# Design review: an antibody Fv against a KTSC domain-containing protein

The starting design is an antibody Fv of 229 residues, modelled against a KTSC domain-containing protein from a Saprospiraceae bacterium. Every structure and binding effect here is a computed prediction, not an experimental finding. Numbering is sequential along each chain.

Target: MRHIGNIPHKNLVINVFKNDNKYILKVEIGPFEQVYKFLESDKIKGFQDIENLVNLEFTDSAFAIFDKMNAEYKKLII

Starting design: VH: EVQLQQSGAELVKPGASVKLSCKASGYTFTNIYMYWVKQRPGQGPEWIGEIRPGSGKTKFNEKFKSKATLTVDKSSSTAYIQLSSLTSEDSAVYYCSSPVVNQVTSELYVYWGQGTTLTVSS VL: DVVMTQTPKFLLVSAGDRVTITCKASQSYSILIAWYQQKPGQSPKLLIYYLSSRQTGVPDRFTGSGYGTDFTFTISAVQAEDLAVYFCQQGSDLQWTFGGGTKLEIK

The heavy chain meets the target's P8–L12 loop, where heavy-chain Y33 lies against K10 and heavy-chain E50 forms a salt bridge with it. CDR-H3 reaches target N11, V13, I29 and G30. The light chain's CDR-L1 runs along the target helix bearing D60, F63, A64 and D67, while light-chain D93 hydrogen-bonds to target H9, K10 and T59. Each variant is compared with its parent, the best design so far.

1. When heavy-chain Q103L, light-chain Y29F and light-chain S53Y are applied, predicted binding should stay about the same. L103 rests on target V13 as the glutamine did. F29 keeps target D60, F63 and A64 but loses D67 and the hydrogen bond to the D60 backbone. Y53, in CDR-L2, newly reaches target P31, Y73 and N70. Gains and losses may cancel, and the parent stays.

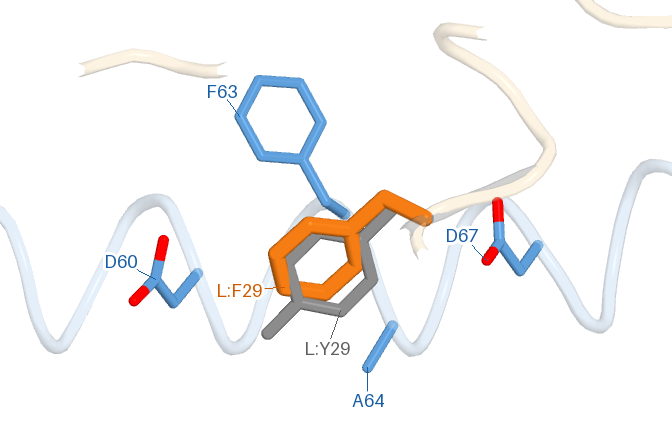
Light-chain Y29F beside target D60, F63, A64 and D67, with the old side chain gray, the new one orange and the target's residues blue. Each close-up shows one of several predicted models, with close polar atoms joined by dashes; the description keeps to bonds found in a majority of the models.

2. Heavy-chain Y33S with light-chain S30D and L51Y is predicted to reduce affinity. The variant has no reliable modelled placement, so its contacts are unknown. S33 removes the ring beside target K10, D30 puts an acid where serine bonded to target D67, and Y51 adds bulk near target N70. Any of these could be responsible, and none is kept.

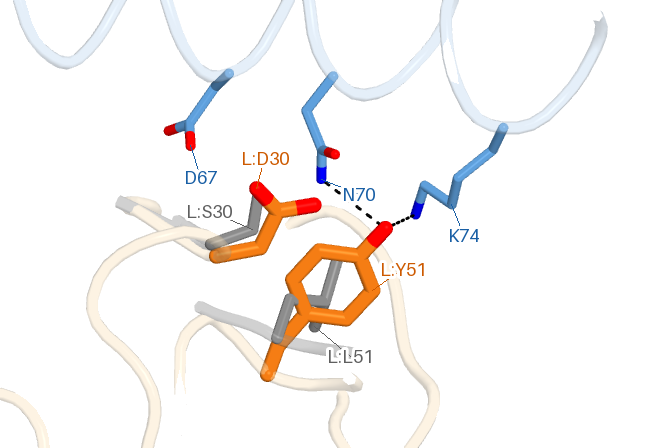
Light-chain S30D and L51Y with target D67, N70 and K74.

3. Light-chain Y29W looks like a wash in the prediction. Tryptophan covers target D60, F63 and A64, giving up the tyrosine's D67 contact and its bond to the D60 backbone. This helix face seems to accept a larger ring without rewarding it. The parent stays.

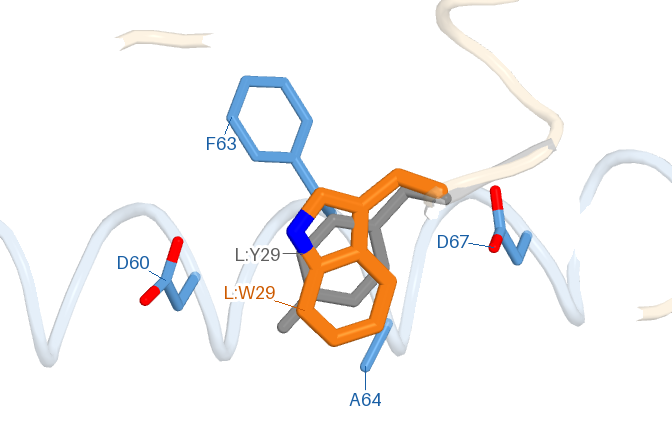
Light-chain Y29W with target D60, F63, A64 and D67.

4. The predicted affinity of heavy-chain S106L comes out even with the parent. Serine lies against target I29 and G30, whereas leucine touches V13, E28 and G30. Heavy-chain V101 also shifts from target N11 to V13. The larger side chain appears only to trade contacts, and it is not kept.

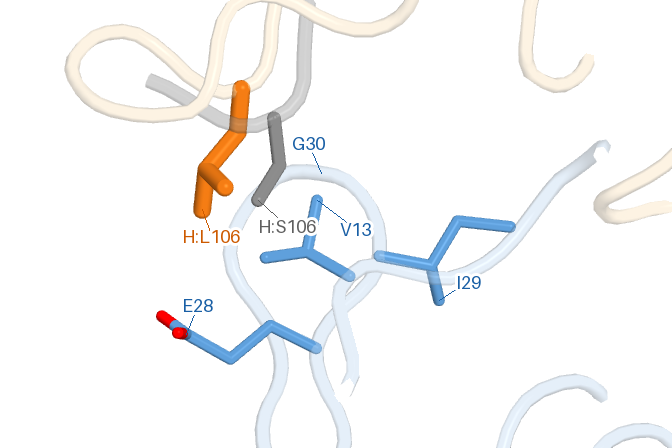
Heavy-chain S106L with target V13, E28, I29 and G30.

5. Heavy-chain Y33R is likely a setback for predicted binding. The model cannot settle on a placement for this variant. Arginine replaces the ring against target K10 with a positive charge, so repulsion and lost packing are plausible causes. The tyrosine stays.

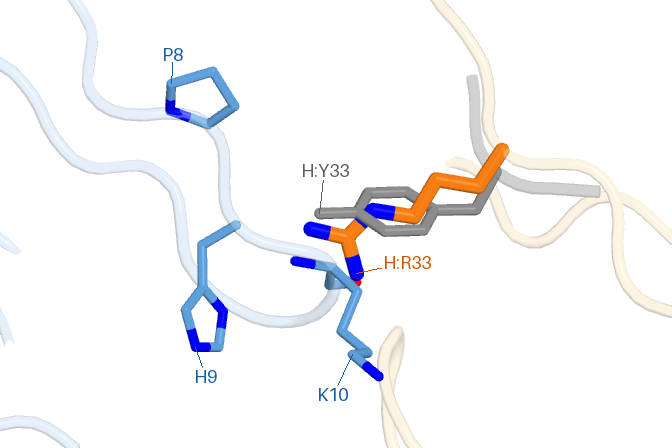
Heavy-chain Y33R, laid onto the earlier design's pose, with target P8, H9 and K10.

6. Light-chain Y29F alone shows better predicted binding and becomes the parent. The ring holds target D60, F63 and A64 while losing D67 and the bond to the D60 backbone. Elsewhere, main-chain hydrogen bonds appear from heavy-chain S106 to target G30 and from light-chain G91 to target N11, though light-chain D93 lets go of target L56 and T59.

Tryptophan also lacks the hydroxyl and brings no gain, so the smaller ring may let the whole Fv seat better. The companion substitutions in variant 1 apparently offset this benefit.

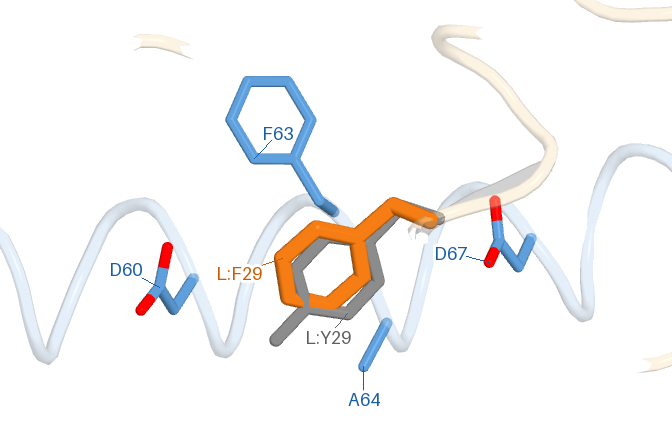
Light-chain Y29F with target D60, F63, A64 and D67.

7. When heavy-chain Y33W is applied, modelled binding should strengthen. Tyrosine touches only target K10, while tryptophan spreads over P8, H9 and K10, and light-chain D93 regains its bond to target T59. A broad aromatic face probably suits the lysine's long side chain, which fits the poorer variants carrying serine or arginine here. W33 is carried forward.

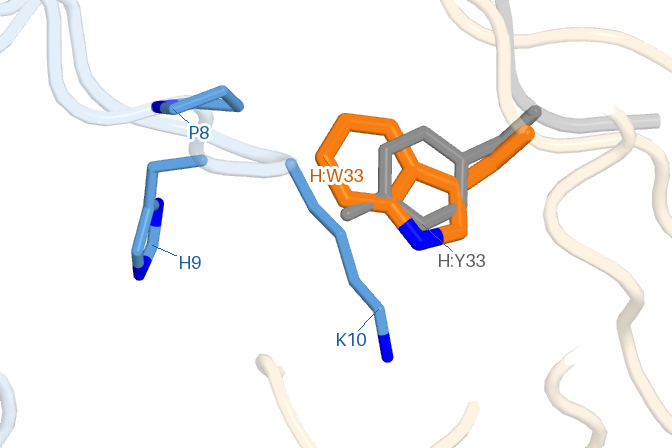
Heavy-chain Y33W with target P8, H9 and K10.

8. Heavy-chain I32L with light-chain Y50H and L94R is predicted to enhance affinity. Heavy-chain position 32 has no consistent target contact before or after. H50 keeps target I29 but loses G30 and a backbone hydrogen bond to N70. In CDR-L3, L94 only grazes target L56, whereas R94 lies against it and forms a salt bridge with D60. That bridge is an attractive explanation, but no substitution is isolated here. All three pass into the new parent.

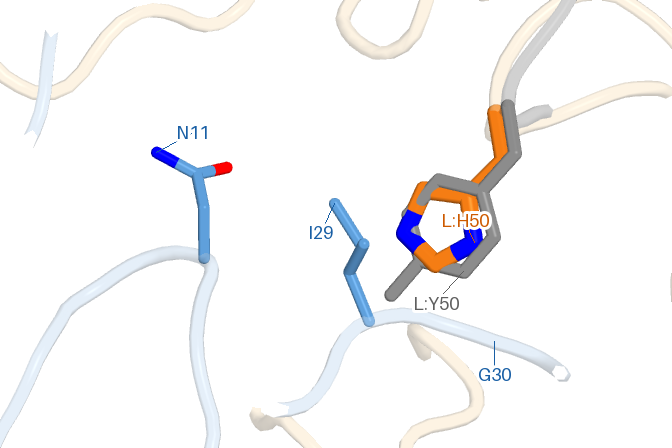
Light-chain Y50H with target N11, I29 and G30.

9. Light-chain S30F looks like a step backward in the prediction. Serine hydrogen-bonds to target D67 through both side chain and backbone. Phenylalanine loses those bonds and touches target I29, F32, F63, F66, D67 and N70. Meanwhile CDR-H3 loses contact with target V13, E28 and I29. The ring may wedge the Fv out of position despite its extensive packing, and the serine stays.

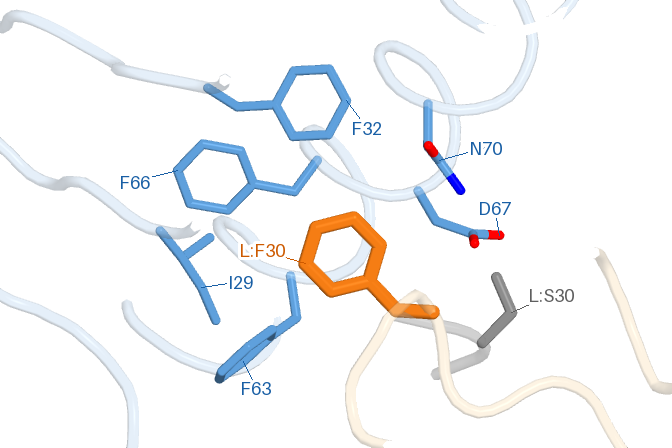
Light-chain S30F with target I29, F32, F63, F66, D67 and N70.

10. The predicted affinity of light-chain S52E comes out behind the parent. Serine only brushes target K74, and glutamate makes a salt bridge with it. However, CDR-H3 again loses target V13, E28 and I29. A charge pair at the rim may be worth less than that packing. The substitution is dropped.

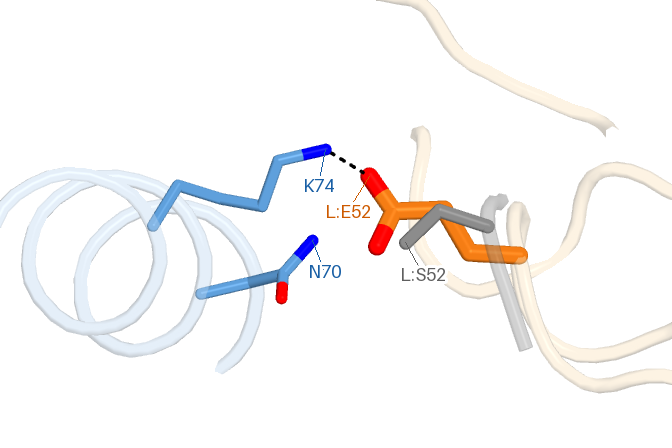
Light-chain S52E with target N70 and K74.

11. Light-chain R94F is likely a setback for modelled affinity. It gives up both the packing on target L56 and the salt bridge to D60, leaving a ring that just skims target K10. This supports a real contribution from the arginine in variant 8, and R94 stays.

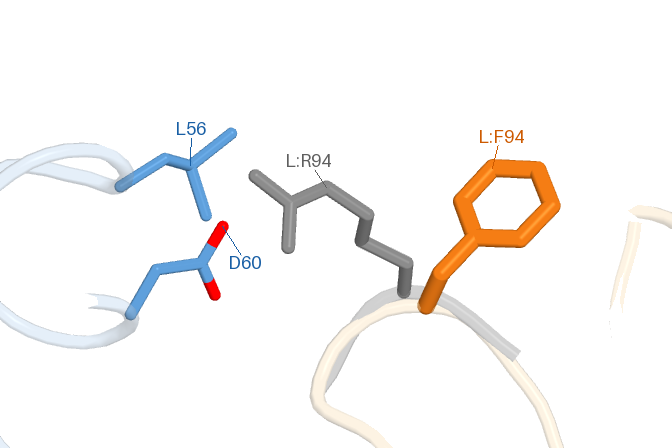
Light-chain R94F with target L56 and D60.

12. Light-chain F29Y, G91L and D93M together show poorer predicted binding. Y29 touches the same target residues as phenylalanine, without recovering its hydrogen bond, and L91 keeps the backbone bond to target N11. M93 removes an acid near target D60 and lies against H9, K10 and L56, but loses the hydrogen bonds to H9 and T59. Those lost bonds may matter, as may reversing the earlier gain at position 29. The parent stays.

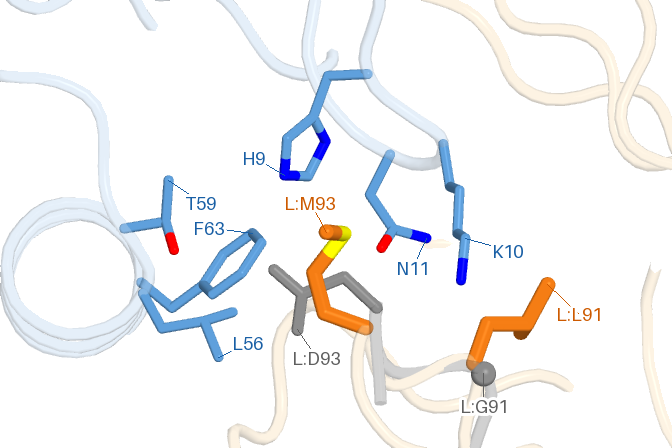
Light-chain D93M and G91L with target H9, K10, N11, L56, T59 and F63.

13. When light-chain S30A is applied, predicted binding should hold about steady. Alanine loses the side-chain hydrogen bond to target D67 but keeps the backbone one, and heavy-chain S106 and light-chain R94 shed some contacts. Read alongside S30F, this suggests that small size and the backbone bond matter more than the hydroxyl. The parent keeps its serine.

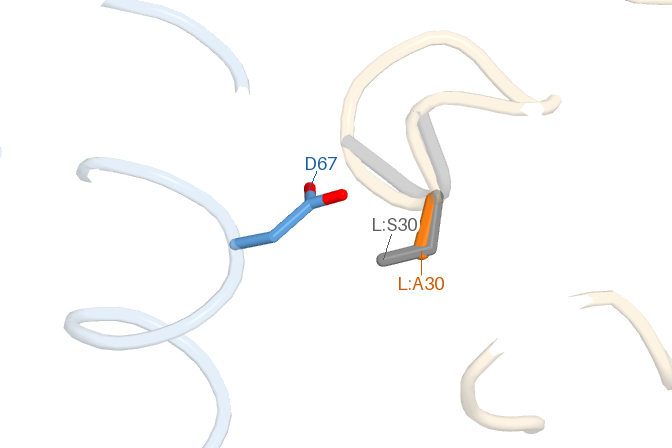
Light-chain S30A with target D67.

14. Heavy-chain S106F with light-chain L51Q and G91N is predicted to reduce affinity. F106 gains target V13 but loses I29 and the backbone bond to G30. Q51 hydrogen-bonds to target N70 and K74, which leucine hardly reaches, and N91 keeps the backbone bond to target N11. Light-chain F29, though unchanged, comes off target D60, F63 and A64. That may be the main cost, but it cannot be assigned to one substitution. None is kept.

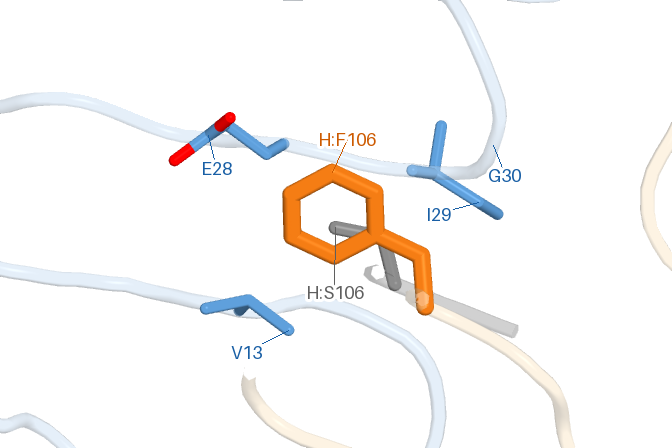
Heavy-chain S106F with target V13, E28, I29 and G30.

15. Heavy-chain E50Y looks like a large step backward in the prediction. The salt bridge to target K10 disappears, and tyrosine finds no lasting contact. K10 instead pairs with light-chain D93 and touches heavy-chain Y35 and P99, while heavy-chain S106 loses its bond to target G30. The lysine seems to need its acidic partner in CDR-H2, so E50 stays.

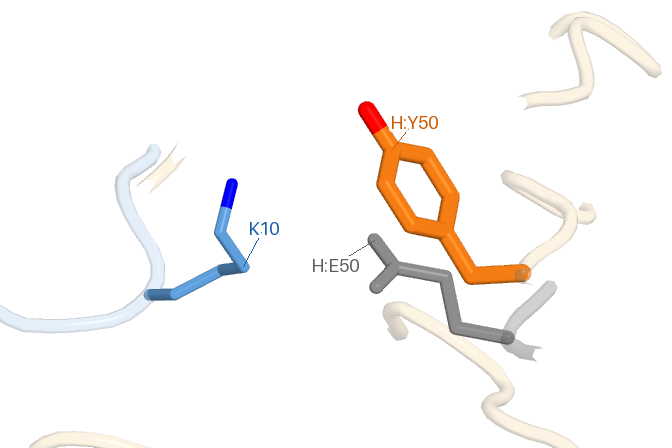
Heavy-chain E50Y with target K10.

The best design overall is variant 8, carrying heavy-chain I32L and Y33W and light-chain Y29F, Y50H and L94R. It is predicted to bind far better than the start, with moderate confidence in the modelled interface. In the final model, heavy-chain W33 retains only K10 among its target contacts.

Final design: VH: EVQLQQSGAELVKPGASVKLSCKASGYTFTNLWMYWVKQRPGQGPEWIGEIRPGSGKTKFNEKFKSKATLTVDKSSSTAYIQLSSLTSEDSAVYYCSSPVVNQVTSELYVYWGQGTTLTVSS VL: DVVMTQTPKFLLVSAGDRVTITCKASQSFSILIAWYQQKPGQSPKLLIYHLSSRQTGVPDRFTGSGYGTDFTFTISAVQAEDLAVYFCQQGSDRQWTFGGGTKLEIK

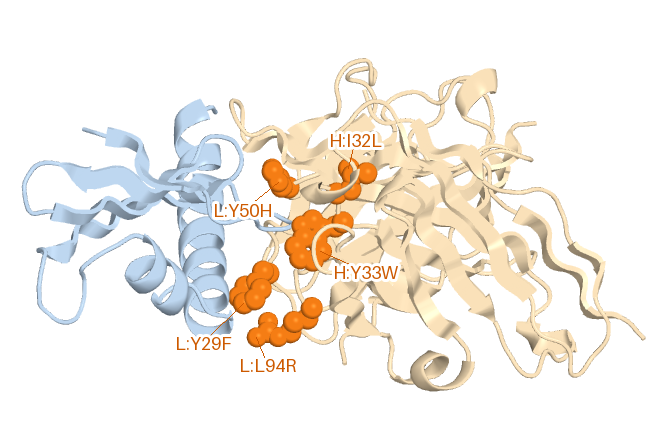
The whole final complex, with the target pale blue, the binder pale orange and side chains that differ from the start as orange spheres.

The predictions favor a binder that holds target K10 with an acid at heavy-chain 50 and a broad aromatic, preferably tryptophan, at heavy-chain 33. Along the target helix, they favor phenylalanine at light-chain 29 over D60, F63 and A64, a small residue at light-chain 30 whose backbone bonds to D67, and arginine at light-chain 94 for L56 and D60. The light-chain D93 hydrogen bonds and the CDR-H3 contacts with target V13 and E28–G30 also look worth preserving, though that evidence is less direct.

They disfavor removing the acid at heavy-chain 50, a positive charge at heavy-chain 33, and a bulky ring at light-chain 30 or in place of light-chain R94. New contacts, including a salt bridge to target K74, appear not to pay when they come at the expense of CDR-H3 packing.